Fitting an antibody to a pentapeptide repeat protein

This site posed a problem of mixed chemistry. Its strands and loops placed exposed phenylalanines and isoleucines beside asparagines and charges of both signs. A binder had to cover the nonpolar groups while compensating the polar ones for any water it displaced.

The target was a pentapeptide repeat-containing protein from Eubacteriales, possibly a single domain of it: MCKFTISGECFFEECSLKGCNFKDINFASTQFNRCNLSKADFRGAYGYNIDINSNILKKAKFSFPEVTSLLSSLDIIID

The starting design was an antibody Fv: VH: QVQLQESGAEVMKPGASVKISCKATGYTITDAYTEWVKQRPGHGLEWIGEIIVEEDVTYYNEKFKGKATFTADTSSNTAYMQLSSLTSEDSAVYYCARYKNGNSYWGQGTTLTVSS VL: DIELTQSPATLSVTPGDSVSLSCRASQSVVFLLHWYQQKSHESPRLLIKYANELMSGIPSRFSGSGSGTDFTLSINSVETEDFGMYFCQQTRKKPYTFGGGTKLEIK

Modelled complex:
Amino acid sequence: MCKFTISGECFFEECSLKGCNFKDINFASTQFNRCNLSKADFRGAYGYNIDINSNILKKAKFSFPEVTSLLSSLDIIID
Amino acid sequence: QVQLQESGAEVMKPGASVKISCKATGYTITDAYTEWVKQRPGHGLEWIGEIIVEEDVTYYNEKFKGKATFTADTSSNTAYMQLSSLTSEDSAVYYCARYKNGNSYWGQGTTLTVSS
Amino acid sequence: DIELTQSPATLSVTPGDSVSLSCRASQSVVFLLHWYQQKSHESPRLLIKYANELMSGIPSRFSGSGSGTDFTLSINSVETEDFGMYFCQQTRKKPYTFGGGTKLEIK
């Protein structure tokens, strides 16, 4: 289910999105929490905010370089 | 109607292991997440972890890694938590809970007493 | 770990009073904050999910508000059945921690 923050940003909470085709989608900073994203296809997608510790990503597909955004869960600096 | 029935109270000696069961009725354990929670007097509620049976995934609170092990038996629709190497700090009430679509249903609790 | 601080620790009231219980998170949990009631010798009962969504079967005198780090559970006109413990829990980041609780007791 997509929920909205006070600022109106979309937030996927506890969604089953297993195997979904999200290729080339601009997520515009959409966040995912407690979602099943197994086998979901994010190749070419951007603007997603996915915490690797709060979502299931088994065999999910991503493209370089946007996949590096998943590392933001580690509070590291990537230049 | 969703119900979670936990196994009965246990009295154990230090160093032993115990396996707590959580039998679900009113839903299939593959359709929801099963959470485990510890409650001690004076320490409130502590999230132990969860098992996501559909994806064969477990998550453990770091505090309980090596202490707790989650399993499930889909044929009996029952989740299990094993606690190993028991100490007096493991004396508590243990709950299983079902999370689905933001809904949470809790078992009646299993009281574990670990004493010499 | 995200720490949840509940205040006050104990709240003594007379039936009919209106009260507010506070839960403060050490970092933003957005709206991923839930309220539970636990009566003596019972398991916790979910009252409010996602900060302000009242669960089916919960009396309308209960309400929730807040976002980010500051959350409030309000009980309008406390009834005798409402006495017990109240806990908040966050589900933003594992481990899904609970607050220390607020005891609502009869004055």

All structures and changes in binding described here came from computation, and none was checked by experiment. The prefixes H: and L: mark the binder's heavy and light chains, and residues without a prefix belong to the target. Numbering runs sequentially along each chain and follows no antibody scheme. Each step was built on and compared with the reference, the best design up to that point.

Step 1 changed L:asparagine 52 to aspartate in CDR-L2, where the asparagine had no stable contact with the target. The substitution was predicted to be harmless but no help, and was set aside. The aspartate found no partner either, so its charge probably lay too far away to matter.

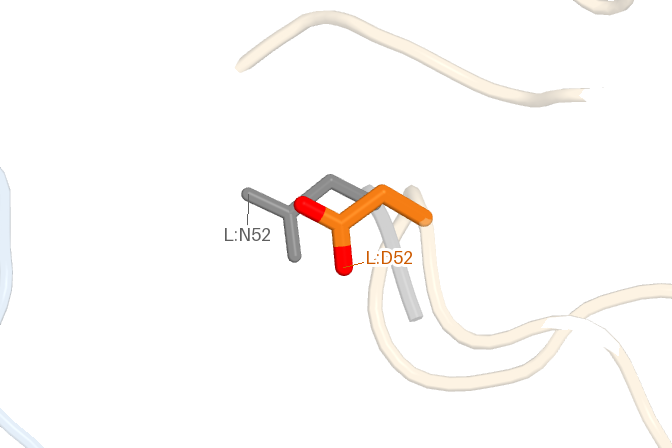
L:asparagine 52 to aspartate, with no target residue near enough to draw; close-ups show the old side chain in gray, the new one in orange and target residues in blue. Here and below, any dashes link polar atoms that lie close in one sampled model; some don't hold up in repeat predictions, and the text doesn't count them.

Step 2 changed L:threonine 91 to asparagine in CDR-L3. The threonine made a backbone hydrogen bond with Asn33. The design ranked about level with the reference, which stayed in place. The asparagine kept that bond and added one to Arg34, while H:Tyr33 came to rest against the same arginine. An amide oxygen suits an arginine's donors, but the gain may only have repaid the cost of shedding water.

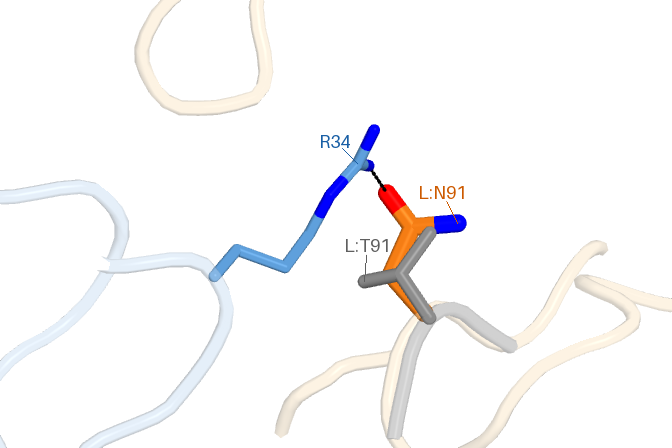
L:threonine 91 to asparagine, shown with Arg34.

Step 3 changed H:asparagine 101 to histidine in CDR-H3, at a residue with a backbone hydrogen bond to Glu14. By the model, binding was about as likely as before, and the substitution was not kept. The histidine only grazed Glu14, which suggests that the original bond counted for little.

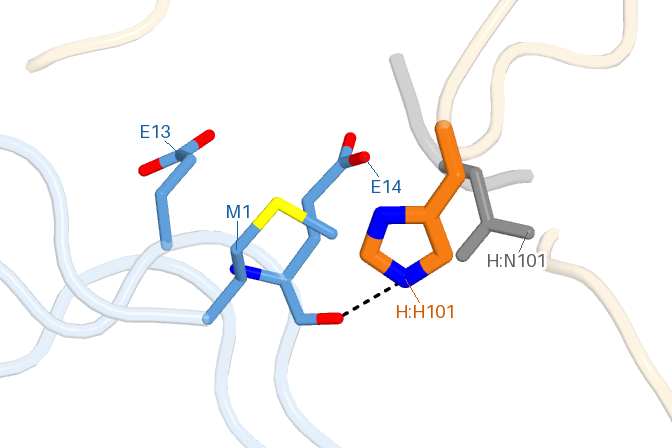
H:asparagine 101 to histidine, shown with Met1, Glu13 and Glu14.

Step 4 changed H:lysine 100 to arginine, also in CDR-H3. The lysine made only marginal contact with Glu14. This was computed to be neutral, and the lysine stayed. The arginine came no more firmly into contact, and L:Tyr50 lost its hydrogen bond to Glu14. Exchanging one cation for another presumably offered little when neither formed a salt bridge.

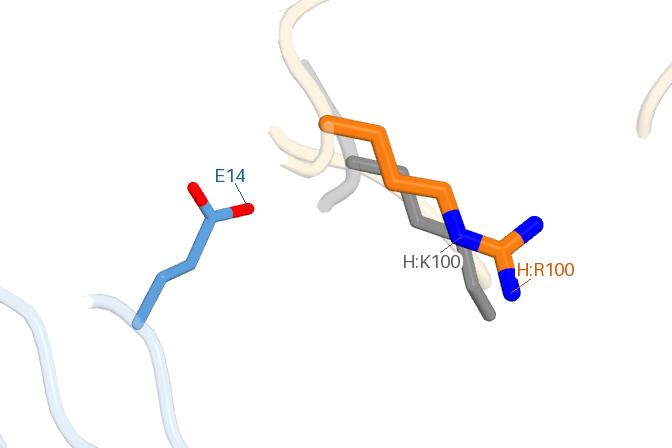
H:lysine 100 to arginine, shown with Glu14.

Step 5 changed H:tyrosine 59 to tryptophan in CDR-H2. The tyrosine brushed Asn53, Asn55 and Ile56. The substitution was predicted to stabilize the complex, and this design became the reference. The tryptophan lay against Asn53. Its broader ring probably closed a gap to the target loop, where the flat amide of an asparagine can make a good packing surface.

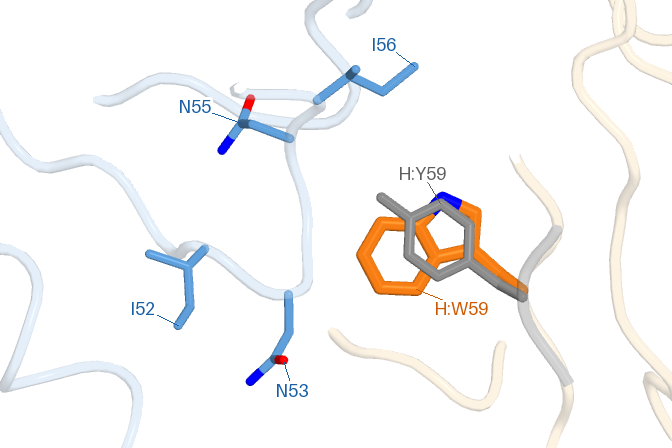
H:tyrosine 59 to tryptophan, shown with Ile52, Asn53, Asn55 and Ile56.

Step 6 repeated L:threonine 91 to asparagine, now alongside H:Trp59. The threonine still had its backbone bond with Asn33. Predicted stability hardly moved, so the reference stood. The asparagine again kept that bond and reached Arg34, with H:Tyr33 settling against Arg34 and L:Arg92 against Phe11. However, H:Gly102 and L:Tyr50 lost hydrogen bonds to Glu14, and the gains and losses may have canceled.

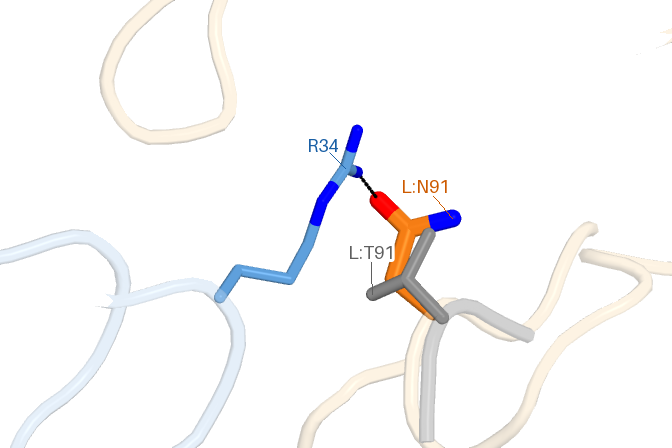
L:threonine 91 to asparagine in the H:Trp59 background, shown with Arg34.

Step 7 returned to H:asparagine 101 to histidine, at the residue bonded through backbone to Glu14. It ranked neither better nor worse and was left out. This time the histidine preserved the bond but added nothing. Backbone hydrogen bonds can often tolerate a change of side chain.

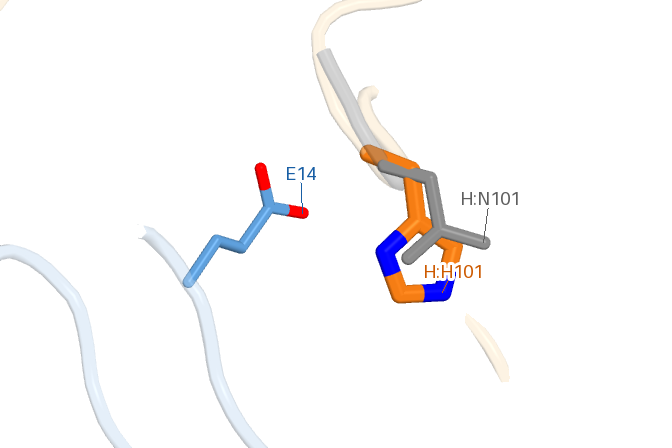
H:asparagine 101 to histidine in the H:Trp59 background, shown with Glu14.

Step 8 combined L:leucine 32 to alanine in CDR-L1 with L:threonine 91 to serine. The leucine lay against Phe11, Glu13 and Asn33, and the threonine had its backbone bond with Asn33. The pair was computed to be unfavorable and was dropped. Serine kept the bond, whereas alanine made no lasting contact. A gap left by the leucine is a plausible cause, although neither substitution was tested alone.

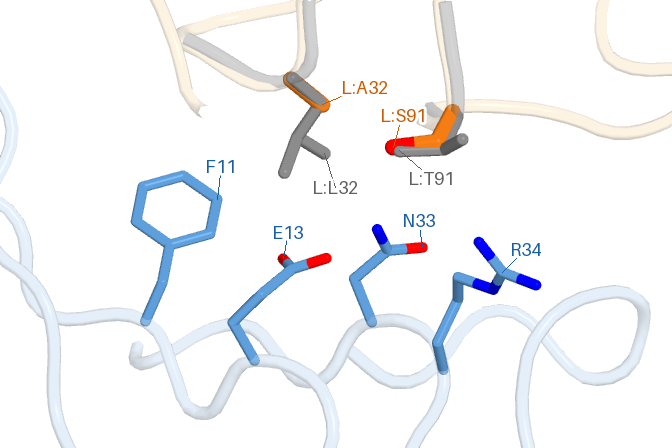
L:leucine 32 to alanine and L:threonine 91 to serine, shown with Phe11, Glu13, Asn33 and Arg34.

Step 9 changed L:tyrosine 96 to histidine in CDR-L3, where the tyrosine rested against Arg34. The model rated this design less likely to bind, so the tyrosine remained. Histidine still touched Arg34 and H:Tyr33 joined it, so the contacts alone did not explain the decline. Possibly the smaller, less electron-rich ring was a poorer partner for a cation.

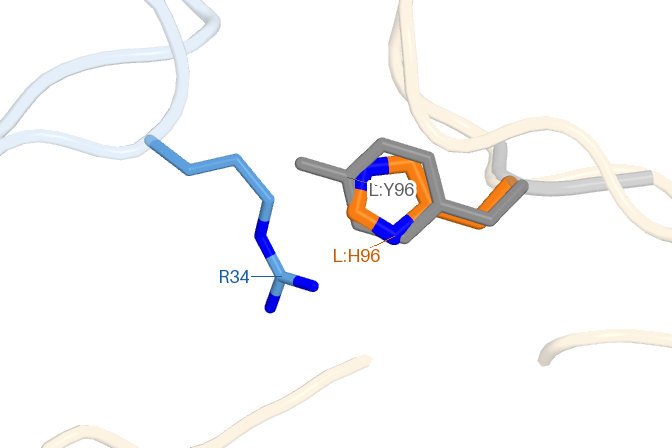
L:tyrosine 96 to histidine, shown with Arg34.

Step 10 changed L:glutamate 53 to serine in CDR-L2. The glutamate formed a salt bridge with Lys3. The substitution was predicted to be harmless, without earning a place in the reference. Serine had no persistent contact with the target. The bridge was apparently dispensable, as ion pairs often are when water can solvate both partners.

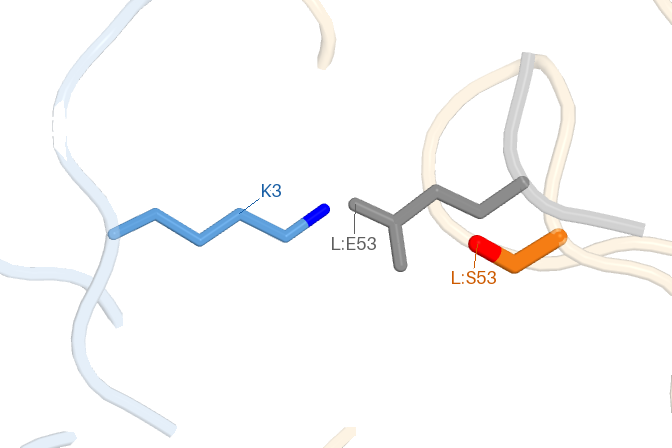
L:glutamate 53 to serine, shown with Lys3.

Step 11 paired H:asparagine 101 to histidine with L:threonine 91 to asparagine. The old residues made backbone bonds with Glu14 and Asn33, respectively. Together the substitutions were predicted to be helpful, and both entered the reference. The backbone bonds survived, H:His101 also packed against Glu14, and L:Asn91 bonded to Arg34. H:Tyr33 gained contact with Arg34 and L:Arg92 with Phe11, while H:Tyr99 and H:Gly102 let go of Glu14 and L:Tyr50 of Lys3. Each substitution alone had been neutral in this background, so the benefit seemed to need both. Small gains may have added up, or the two loops may have settled better together.

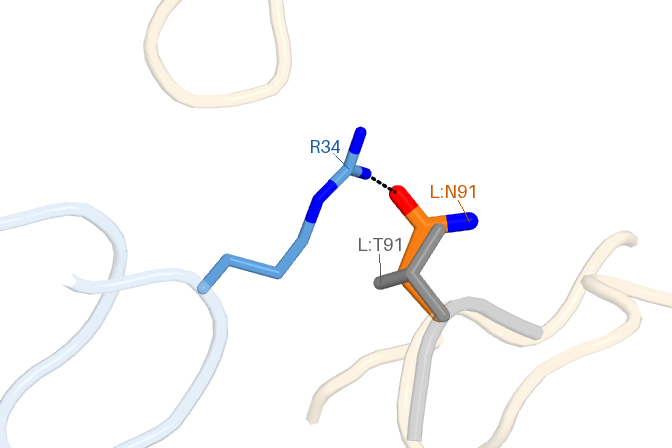
L:threonine 91 to asparagine, one of the two paired substitutions, shown with Arg34.

Step 12 changed L:tyrosine 50 to histidine in CDR-L2. The tyrosine was packed against Met1 and Glu13. The design ranked worse and was not retained. Histidine traded that packing for a hydrogen bond to Lys3. H:Tyr99 and H:His101 gained contacts with Glu14, while H:Tyr33 no longer lay against Arg34. The new polar contacts probably could not replace the surface covered by the larger ring.

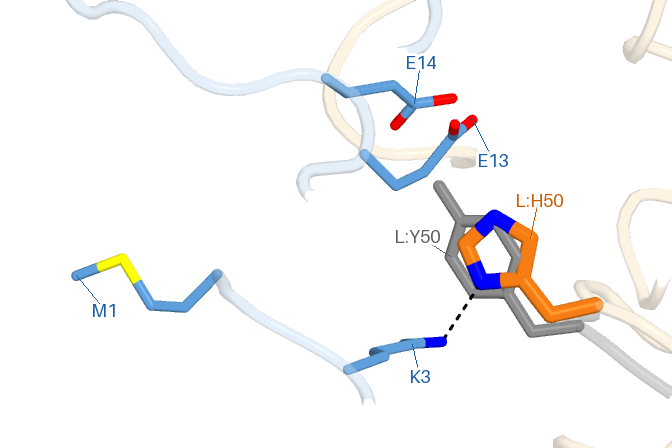
L:tyrosine 50 to histidine, shown with Met1, Lys3, Glu13 and Glu14.

Step 13 joined H:tyrosine 33 to isoleucine in CDR-H1 with H:tyrosine 99 to arginine in CDR-H3. Both tyrosines lay against Arg34, with H:Tyr33 hydrogen-bonded to its backbone and H:Tyr99 also bonded to the residue. The pair was predicted to destabilize the complex severely and was discarded. Isoleucine scarcely reached Arg34, and the new arginine put a positive charge beside it. Arg34 lost its salt bridge with H:Glu35 and its bond with L:Asn91, and H:His101 no longer packed against Glu14. A few contacts appeared elsewhere, but repulsion and the loss of both rings likely outweighed them. The share of each substitution remained unknown.

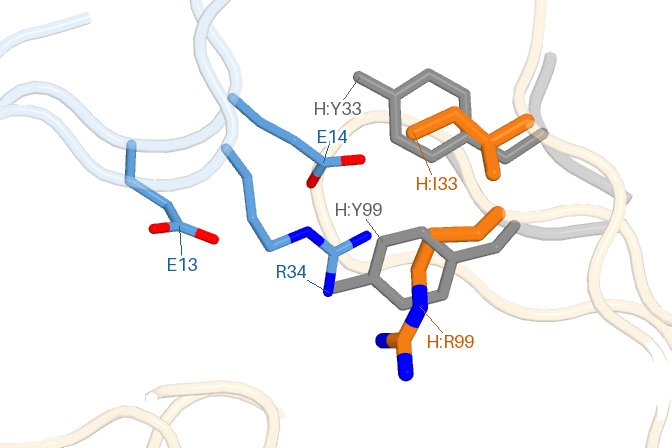
H:tyrosine 33 to isoleucine and H:tyrosine 99 to arginine, shown with Glu13, Glu14 and Arg34.

Step 14 changed H:glutamate 35 to aspartate in CDR-H1. The glutamate formed a salt bridge with Arg34. This was computed to be unfavorable, and the glutamate stayed. Aspartate made no stable contact, and L:Asn91 also lost its bond to Arg34, although L:Tyr96 gained one and L:Tyr50 touched Lys3. The charge was unchanged, so the missing methylene probably left it out of reach. Unlike the bridge to Lys3, this one appeared to matter.

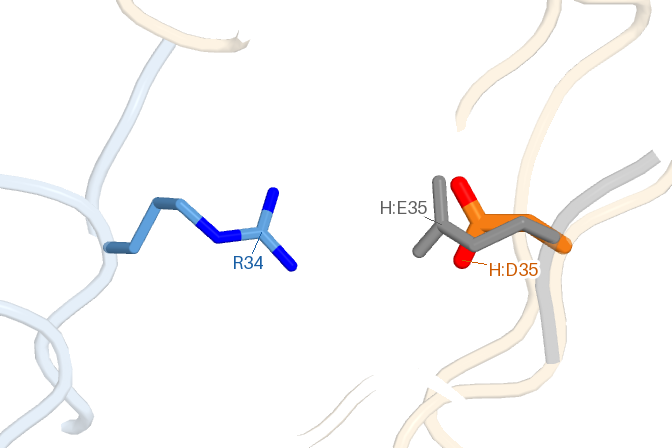
H:glutamate 35 to aspartate, shown with Arg34.

Step 15 combined L:tyrosine 50 to arginine with L:lysine 94 to tyrosine in CDR-L3. The old tyrosine covered Met1 and Glu13, and the lysine bonded to the backbone of Asn53. By the model, the design was far less likely to bind, and the reference stood. No reliable arrangement of the complex emerged, so contacts could offer no explanation. Losing L:Tyr50 may have contributed, as step 12 would suggest, but the two effects could not be separated.

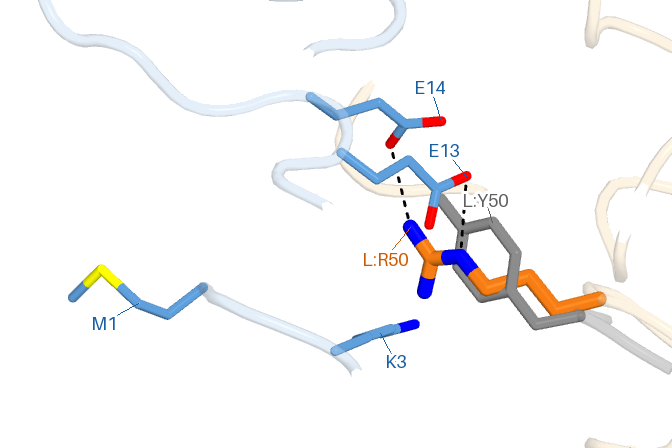
L:tyrosine 50 to arginine, one of the two paired substitutions, shown with Met1, Lys3, Glu13 and Glu14.

Step 16 changed L:valine 30 to tryptophan in CDR-L1. The valine touched Thr5 and Phe11. The substitution was computed to be favorable and was carried into the reference. Tryptophan spread across Phe11, Gln31 and Asn33, while L:Leu32 and L:Arg92 gave up their packing against Phe11. L:Phe31 shifted from Lys3 to Phe4, and H:Tyr33 and H:Tyr99 gained contact with Glu14. One broad ring probably covered this patch of aromatic and amide groups better than several smaller contacts had.

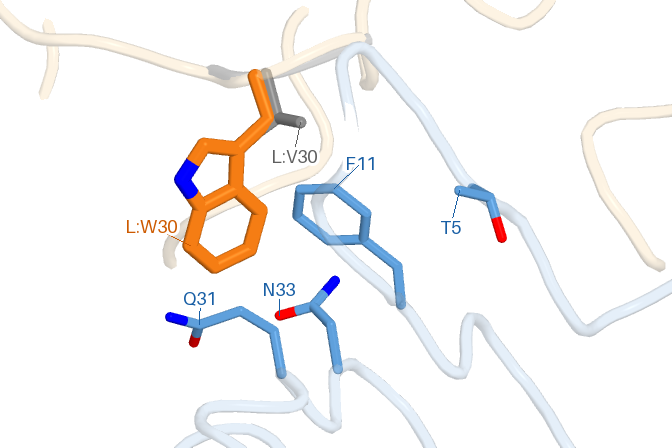
L:valine 30 to tryptophan, shown with Thr5, Phe11, Gln31 and Asn33.

Step 17 changed the neighboring L:phenylalanine 31 to tryptophan. The phenylalanine sat against Phe4, Ile6 and Phe11. This was predicted to be harmful and was not adopted. Tryptophan kept Phe11 but exchanged Phe4 and Ile6 for Glu13. L:Leu32 lost Asn33, and H:Tyr33 lost both its contact with Glu14 and its bond to the Arg34 backbone. The larger ring seemed too bulky for a hydrophobic cluster that phenylalanine already fitted.

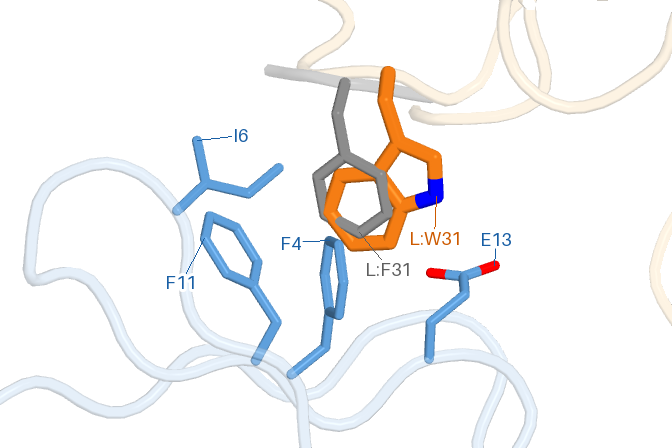
L:phenylalanine 31 to tryptophan, shown with Phe4, Ile6, Phe11 and Glu13.

The best design overall came from step 16 and carried H:Trp59, H:His101, L:Trp30 and L:Asn91. It ranked far better than the start, and its interface was predicted with confidence.

Its sequence was: VH: QVQLQESGAEVMKPGASVKISCKATGYTITDAYTEWVKQRPGHGLEWIGEIIVEEDVTWYNEKFKGKATFTADTSSNTAYMQLSSLTSEDSAVYYCARYKHGNSYWGQGTTLTVSS VL: DIELTQSPATLSVTPGDSVSLSCRASQSVWFLLHWYQQKSHESPRLLIKYANELMSGIPSRFSGSGSGTDFTLSINSVETEDFGMYFCQQNRKKPYTFGGGTKLEIK

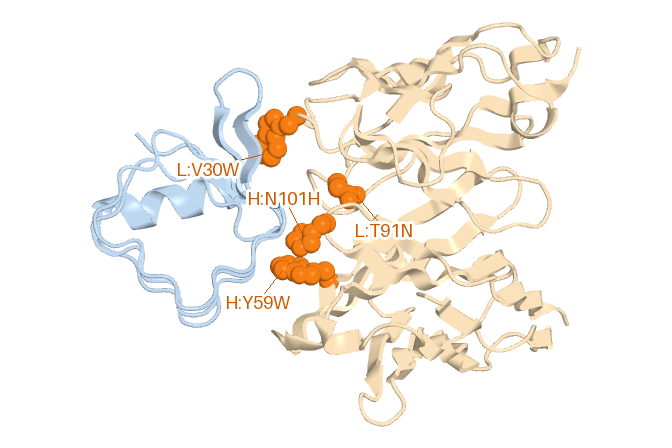
The whole final complex, with the target in pale blue, the binder in pale orange and the side chains that differ from the start as orange spheres.

The predictions favored, above all, a binder that surrounded Arg34 with acids and aromatic rings. H:Glu35 and H:Glu50 supplied the charge, with the full length of glutamate needed at H:35, while H:Tyr33, H:Tyr99 and L:Tyr96 supplied the rings. L:Asn91 added a hydrogen bond there, and was favored together with H:His101 against Glu14.

On the strands, the model preferred L:Trp30 over Phe11, Gln31 and Asn33, L:Phe31 against Phe4, Ile6 and Phe11, L:Tyr50 beside Glu13, and probably a side chain of leucine's size at L:32. On the loops it preferred H:Trp59 against Asn53. H:Glu55, bonded to Lys18, Asn36, Ser38 and Lys58, and the H:Ile52 and H:Val57 contacts with Ile56 completed the modeled interface but were never varied.

The predictions argued against shortening H:Glu35, replacing L:Tyr50 or L:Tyr96 with histidine, enlarging L:Phe31 and, probably, placing a cation beside Arg34. Substitutions at L:52, L:53 and H:100 made little predicted difference. Added bulk was favored where it reached loosely covered target surface, and disfavored where the existing side chain already fitted.